Designing a minibinder for a short-chain dehydrogenase from Calicophoron daubneyi

Target sequence: MEETSLAGKIALITGAGCGIGKATALLFAKLGARLVLVDLRETELNATTNECNGISETPVLPIVADIADDHMVQVIHQKTLDHFGRLDILVNNAGIFAEDTAENFEPQMFDRCIKVNLRAPIMLTRAFIAALVKSKGAVVNISSMASLRVDTAVMSYGVSKAGQDMFTKCAALQLAPKGVRVNSVQIEQCA

Starting binder sequence: MRYYGEGIVVIYFPLEITVPGGQRIRVDVFIPRPRTDDDDDLDEAEEEERRRLQRHLDRALARIVASGSENIVPDLVAEAILFPVAN

Co-folded model of the target and the binder:
Amino acid sequence: MEETSLAGKIALITGAGCGIGKATALLFAKLGARLVLVDLRETELNATTNECNGISETPVLPIVADIADDHMVQVIHQKTLDHFGRLDILVNNAGIFAEDTAENFEPQMFDRCIKVNLRAPIMLTRAFIAALVKSKGAVVNISSMASLRVDTAVMSYGVSKAGQDMFTKCAALQLAPKGVRVNSVQIEQCA
Amino acid sequence: MRYYGEGIVVIYFPLEITVPGGQRIRVDVFIPRPRTDDDDDLDEAEEEERRRLQRHLDRALARIVASGSENIVPDLVAEAILFPVAN
Repeated sequence: MEETSLAGKIALITGAGCGIGKATALLFAKLGARLVLVDLRETELNATTNECNGISETPVLPIVADIADDHMVQVIHQKTLDHFGRLDILVNNAGIFAEDTAENFEPQMFDRCIKVNLRAPIMLTRAFIAALVKSKGAVVNISSMASLRVDTAVMSYGVSKAGQDMFTKCAALQLAPKGVRVNSVQIEQCA
Repeated sequence: MRYYGEGIVVIYFPLEITVPGGQRIRVDVFIPRPRTDDDDDLDEAEEEERRRLQRHLDRALARIVASGSENIVPDLVAEAILFPVAN
């Protein structure tokens, strides 16, 4: 089996305090990546940071932030560049789930799904485009099979992930001439 | 599936796997190519590339399963970063 390496790569992972984001952070540390970890939840983020620091040669840069906040997107960008001077990999993993239907949904939860699952990945990608072009870097968007299915009660979540999938396609085409790759991983939610 | 831009085409390969336990995962790989080939040749070349990428993903899954990992999604995220790179 061939050995996978991210040695020397600077990777930013949103939603790194738990779940897939935390597991991705731990694996990337094992693969030699230097990490910027972002999560709204300080205690969970600090725990992931400590675990990664037990693996990684370079101390992790943790940033406690709500990625739905445009000011915090700018803070994430500035702190990352101040600390590492580059970004090679952006993993847009942070997300929230809502169980609802077109007939029965809460507008505030719908708005939150759009802001966190769709708008924030777009705004973070936009903020880091120049750095990613310079590094010939990559973006991976963590999506869901809910973007493709209409037989479940996940209207707000599904809409947000379908929008994210369209953004992936747009960015993949539009950033390709500049050497930036944009891919996604779509996961079947187990509810 | 193809998306056309200035002097470039991006070929979209939706690759699917089912992990032990039945969870389905789709890895969406977007591969840029120069716009130089006949459409008929592109169809055959695209299918060969899809098979190559699918074999690569299948090998990665086999490696991950052999390692005893409880959650393979992080490994697939790593593969999604690396996919456009030729072996």

All structures and binding outcomes here are computer predictions, and none has been measured.

1. What happens when the starting binder's isoleucine 8 changes to valine, glutamine 23 to tryptophan and phenylalanine 30 to tyrosine? Result: Computed binding goes up, and this design becomes the template. In the binder's third strand, Trp23 trades a hydrogen bond to the target's Glu188 backbone for packing against Ile187, Glu188 and Gln189. Tyr30 keeps phenylalanine's contacts with the target's Thr168, Lys169 and Ala172, while Val8, in the second strand, retains Pro177 but loses Ala176. The binder shifts, and its Gly22 forms a backbone hydrogen bond with the target's Cys190. This step alone cannot divide the credit.

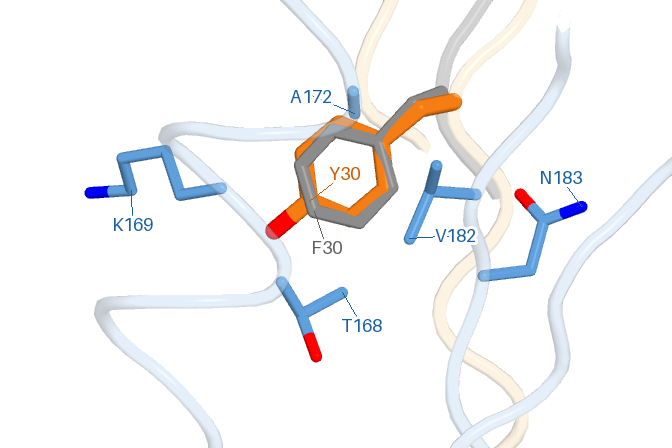
Phenylalanine 30 to tyrosine near the target's Thr168, Lys169 and Ala172, with the old side chain gray, the new one orange and target residues blue. Dashes in these pictures mark polar contacts in a single prediction; the text counts only contacts that most of the models share.

2. How does the template respond to tryptophan 23 to glutamate, aspartate 28 to asparagine and tyrosine 30 to tryptophan, all in the third strand? Result: Computed binding drops steeply, so the template stays. Glu23 only grazes the target surface that tryptophan covered, and Trp30 loses the target's Thr168. Asn28 preserves aspartate's hydrogen bonds to the target's Ser184 and Gln186. The binder also moves. Lost packing is a plausible cause, though no mutation is isolated.

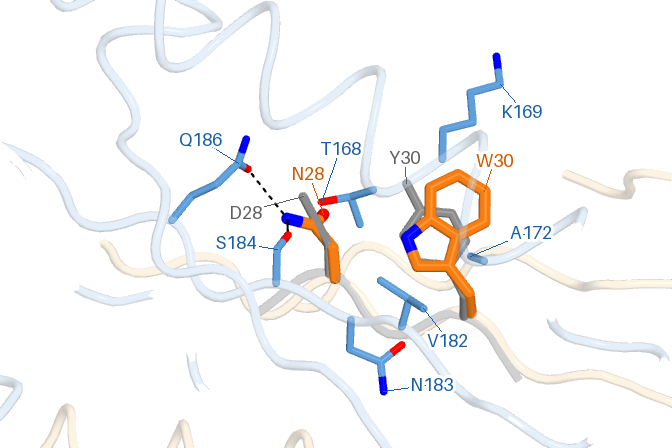
Tyrosine 30 to tryptophan and aspartate 28 to asparagine, with the target's Thr168, Lys169, Ala172, Ser184 and Gln186.

3. What follows from glycine 22 to serine, together with alanine 78 to tryptophan and valine 85 to tyrosine in the second helix? Result: By the model, this design is far less likely to bind, and it is set aside. Ser22 keeps the backbone bond to the target's Cys190. Ala78 lay against the target's Ala23, Thr24 and Leu27, but Trp78 sits by Thr4, Leu6, Phe28 and Leu31. Tyr85 leaves the target's Phe28, Ile89 and Val140 for Arg181. The altered pose suggests that the large rings cannot fit where the smaller side chains did.

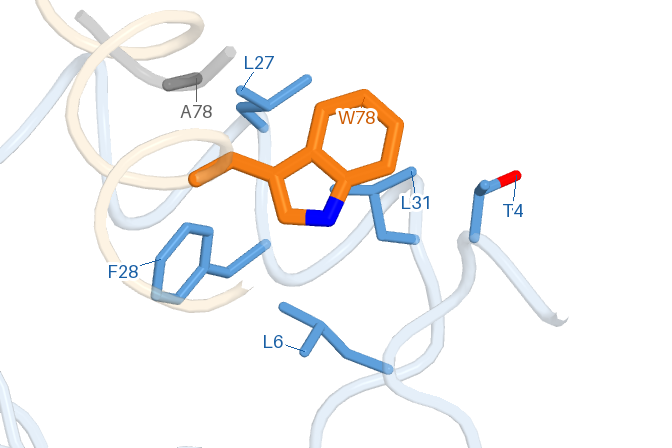
Alanine 78 to tryptophan near the target's Thr4, Leu6, Phe28 and Leu31, with the old binder overlaid on the new pose.

4. What does reverting tryptophan 23 to glutamine do by itself? Result: Computed binding goes down, and the template keeps its tryptophan. Gln23 hydrogen bonds to the target's Glu188 backbone and touches Cys190, but gives up the ring's packing along Ile187 to Gln189. The binder's Gly22 also loses its backbone bond to Cys190. This supports a contribution from Trp23 in step 1, probably through covering the target strand and steadying the pairing beside it.

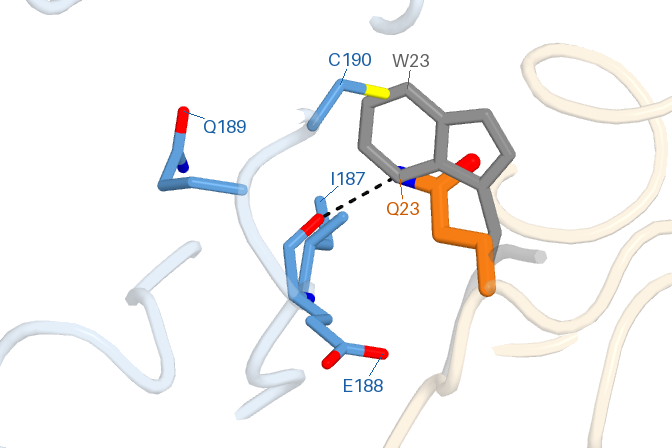
Tryptophan 23 to glutamine beside the target's Ile187, Glu188, Gln189 and Cys190.

5. How does the template fare with arginine 24 to methionine, glutamate 79 to lysine and isoleucine 81 to valine? Result: The model rates binding less likely, and the template is unchanged. Met24 keeps backbone pairing with the target's Glu188 but loses arginine's packing on Met145 and Cys190. In the helix, Lys79 leaves the target's Leu27 to hydrogen bond with Thr4. Val81 retains the target's Val140 but exchanges Thr24, Val91 and Ile142 for Phe28 and Ile89. Any of these changes could contribute.

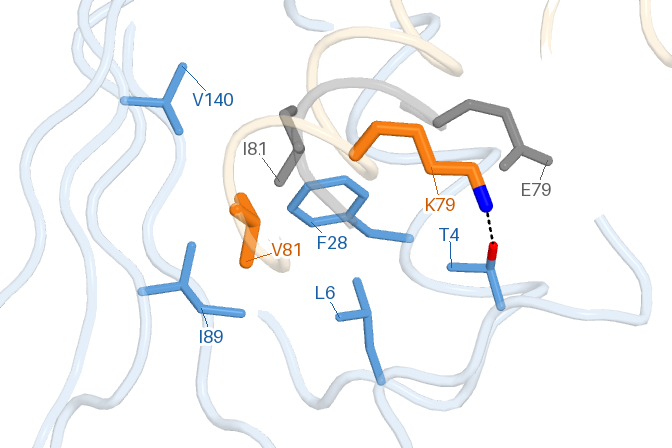
Isoleucine 81 to valine and glutamate 79 to lysine near the target's Thr4, Phe28, Ile89 and Val140, with the old binder overlaid on the new pose.

6. What is the effect of glutamate 79 to aspartate alone? Result: Computed binding falls, so glutamate stays. Glu79 rests against Leu27 on a target helix, which aspartate scarcely reaches, and the binder's Val85 loses the target's Phe28. Since the charge is unchanged, glutamate's extra carbon may matter by providing nonpolar contact.

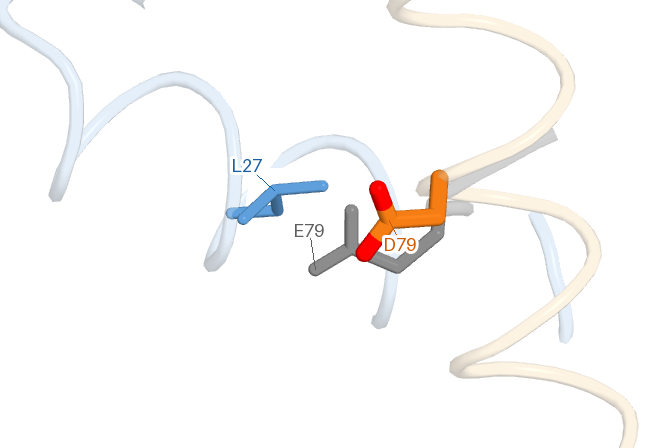
Glutamate 79 to aspartate beside the target's Leu27.

7. What happens with arginine 26 to alanine, tyrosine 30 to alanine and isoleucine 81 to valine? Result: The design is much less likely to bind, by the model, and is dropped. Ala26 still pairs with the target's Gln186 backbone but loses Met145 and Leu148. Ala30 gives up the ring's packing and the backbone bond to the target's Asn183. With the binder displaced, Val81 again sits by the target's Phe28, Ile89 and Val140. Trimming these side chains together probably removes too much buried surface.

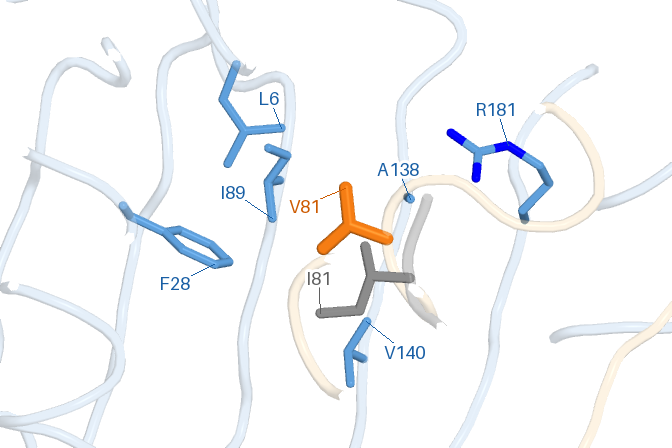
Isoleucine 81 to valine near the target's Phe28, Ile89, Val140 and Arg181, with the old binder overlaid on the new pose.

8. What comes of isoleucine 81 to leucine on its own? Result: Computed binding goes down, and isoleucine is retained. Leu81 still meets the target's Thr24, Val140 and Ile142, but exchanges Val91 for Val185. Nearby, the binder's Ala80, Leu82 and Val85 lose the target's Val185, Leu6 and Phe28, respectively. The two side chains are alike in size and hydrophobicity, so this pocket between target helix and sheet appears sensitive to shape.

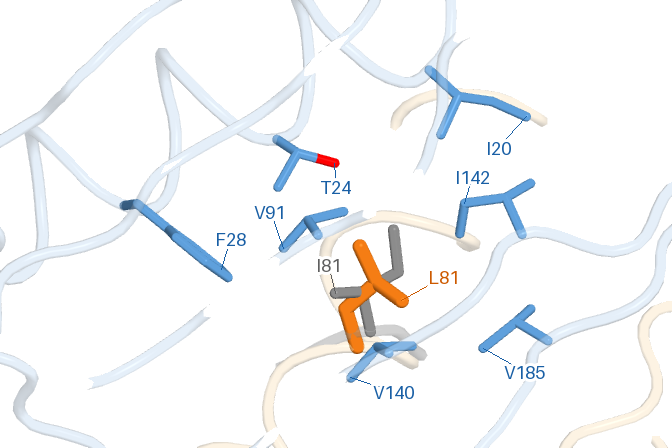
Isoleucine 81 to leucine among the target's Thr24, Val91, Val140, Ile142 and Val185.

9. How does alanine 80 to arginine, in the same helix, affect the design? Result: Computed binding falls sharply, leaving the template in place. Ala80 sits against the target's Val185, whereas Arg80 merely brushes Glu2 and Arg181. The binder's Pro84 also loses its packing on the target's Asn183. A long, charged side chain probably cannot fit where the helix lies close to the target's sheet.

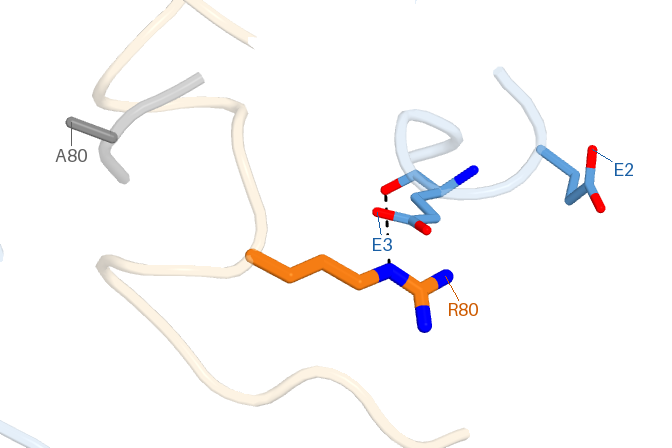
Alanine 80 to arginine with the target's Glu2 and Glu3, the old binder overlaid on the new pose.

10. What does valine 85 to arginine do? Result: The model makes binding far less likely, and the mutation is discarded. Val85 nestles among the target's hydrophobic Phe28, Ile89 and Val140. Arg85 loses these and lies near the target's positively charged Lys9 and Arg181. Lost packing and charge repulsion probably both count against it.

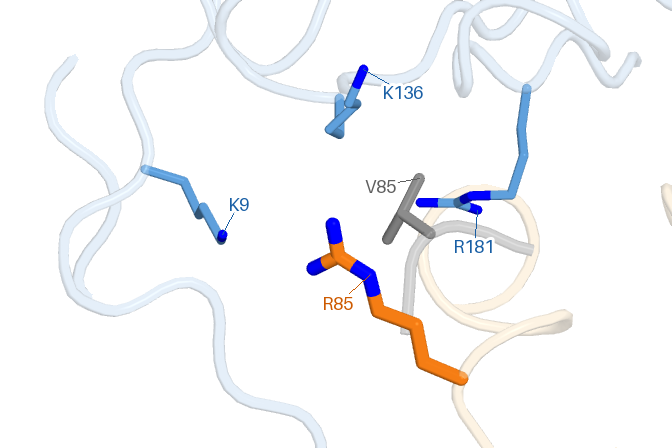
Valine 85 to arginine near the target's Lys9, Lys136 and Arg181, with the old binder overlaid on the new pose.

11. What about valine 85 to isoleucine? Result: Computed binding is about the same, and the template keeps valine. Ile85 meets the same target residues, Phe28, Ile89 and Val140, suggesting that the site accepts either branched hydrophobic side chain. The binder's Glu16 loses the target's Met145, as in the preceding unsuccessful steps, so that loss alone is unlikely to explain them.

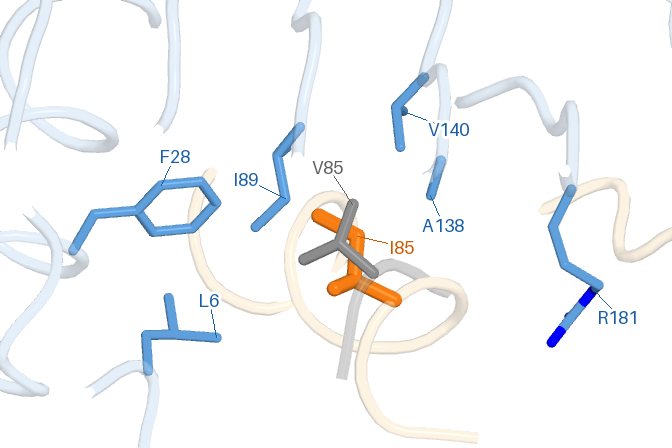
Valine 85 to isoleucine among the target's Phe28, Ile89 and Val140.

12. What is the outcome of glycine 22 to histidine, glutamate 79 to aspartate and leucine 82 to tyrosine? Result: Computed binding declines, so none is carried forward. His22 keeps the backbone bond to the target's Cys190 and adds packing there. Tyr82 retains the target's Leu6, Phe28 and Leu31 and hydrogen bonds to Ser5, but loses Thr4 and Leu27. Asp79 again hardly reaches Leu27. Because that mutation is unfavorable alone, the effects of the other two remain unclear.

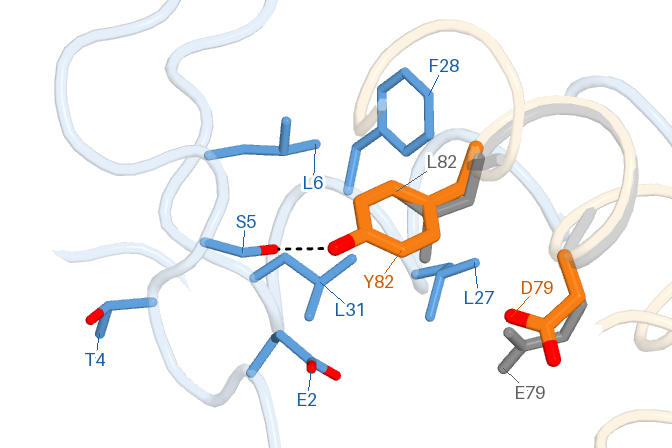
Leucine 82 to tyrosine and glutamate 79 to aspartate, with the target's Ser5, Leu6, Leu27, Phe28 and Leu31.

13. How does the helix respond to glutamate 79 to isoleucine, isoleucine 81 to aspartate and leucine 82 to isoleucine? Result: By the model, binding is much less likely, and the template stands. The binder shifts, and Ile79 makes no lasting contact. Asp81 keeps the target's Val140 and gains a backbone bond to Arg181, but loses Thr24, Val91 and Ile142. Ile82 retains only the target's Thr4. Placing a charge at a hydrophobic site is a likely cost, although it is not tested separately.

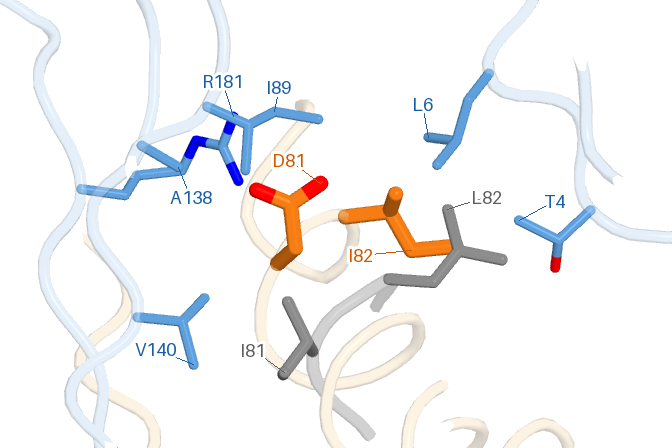
Isoleucine 81 to aspartate and leucine 82 to isoleucine near the target's Thr4, Val140 and Arg181, with the old binder overlaid on the new pose.

14. What happens with glycine 5 to leucine, in the first strand? Result: Computed binding goes up, making this the new template. Gly5 has no stable contact with the target, while Leu5 reaches its helical residues Leu173 and Pro177. The binder's Pro74 also gains the target's Ile20, and nothing is lost elsewhere. The leucine probably helps by covering more hydrophobic surface without disturbing the existing fit.

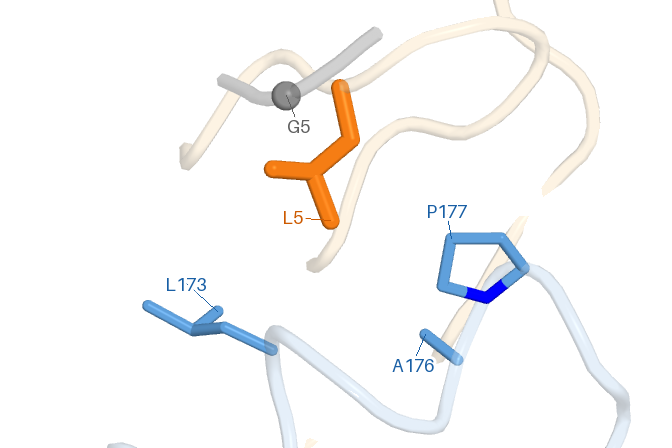
Glycine 5 to leucine beside the target's Leu173, Ala176 and Pro177.

15. How does this template fare with aspartate 28 to arginine? Result: Computed binding drops a long way, so aspartate stays. Arg28 keeps backbone pairing with the target's Ser184 and a hydrogen bond to Gln186, but loses the side-chain bond to Ser184. The binder's Arg26 and Tyr30 lose packing on the target's Gln186 and Thr168, respectively. In this setting, the longer side chain may unsettle its neighbors.

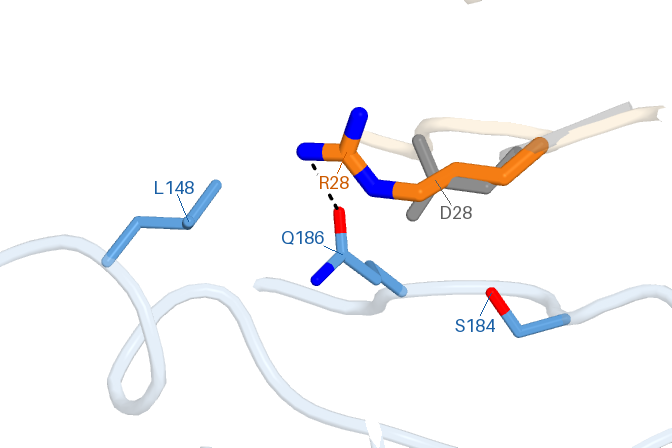
Aspartate 28 to arginine near the target's Leu148, Ser184 and Gln186.

16. What if aspartate 28 to arginine comes with tryptophan 23 to glutamine and proline 84 to phenylalanine? Result: Computed binding is essentially unchanged, and the template is kept. Arg28 now forms a salt bridge with the target's Asp165. In the helix, Phe84 keeps proline's contacts with the target's Arg181 and Asn183 and adds Val140. Gln23 again replaces ring packing with a hydrogen bond to the target's Glu188 backbone. Arg28 and Gln23 are each unfavorable in single-mutation steps, so the salt bridge or Phe84 may compensate, but neither is isolated.

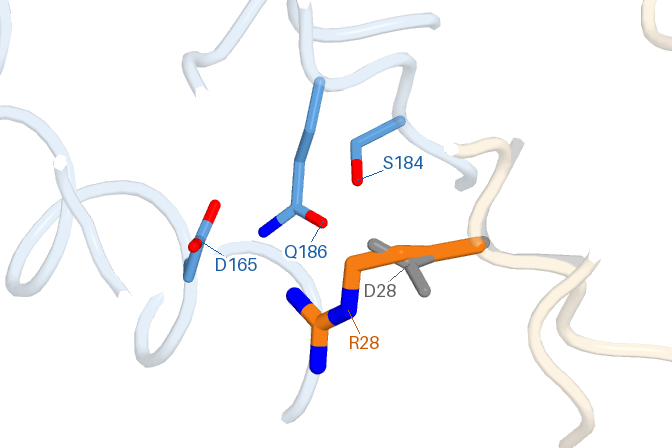
Aspartate 28 to arginine with the target's Asp165, Ser184 and Gln186.

The best design is the template from step 14, carrying isoleucine 8 to valine, glutamine 23 to tryptophan, phenylalanine 30 to tyrosine and glycine 5 to leucine. By the model, it is far more likely to bind than the starting design, and its interface is predicted with confidence.

Final binder sequence: MRYYLEGVVVIYFPLEITVPGGWRIRVDVYIPRPRTDDDDDLDEAEEEERRRLQRHLDRALARIVASGSENIVPDLVAEAILFPVAN

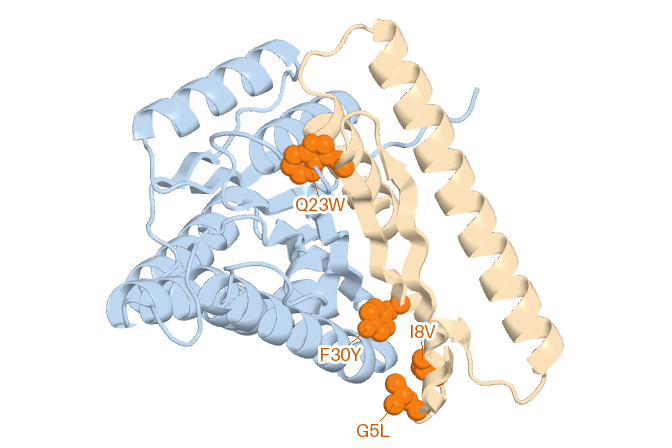
The final complex, with the target pale blue, the binder pale orange and side chains that differ from the start as orange spheres.

For this target, the predictions favor a binder strand that pairs backbone to backbone with the target's Ser184, Gln186, Glu188 and Cys190. Along the binder strand, they favor Trp23 over Ile187 to Gln189, and Asp28 hydrogen bonding to Ser184 and Gln186. Long side chains at 24 and 26 and an aromatic ring at 30 also appear useful, though they are tested only in combinations. In the first strand, hydrophobic Leu5 extends coverage of the target's Leu173 and Pro177.

On the binder's second helix, the predictions favor a close, largely nonpolar fit: small Ala80 against the target's Val185, Ile81 against Val91, Val140 and Ile142, valine or isoleucine at 85 by Phe28 and Ile89, and Glu79 reaching Leu27. Ala78 and Leu82 complete this face, with less direct evidence. The changes to avoid are arginine at 80 or 85, leucine at 81, aspartate at 79, arginine at 28 on its own, and probably a buried charge at 81 or large rings at 78 and 85.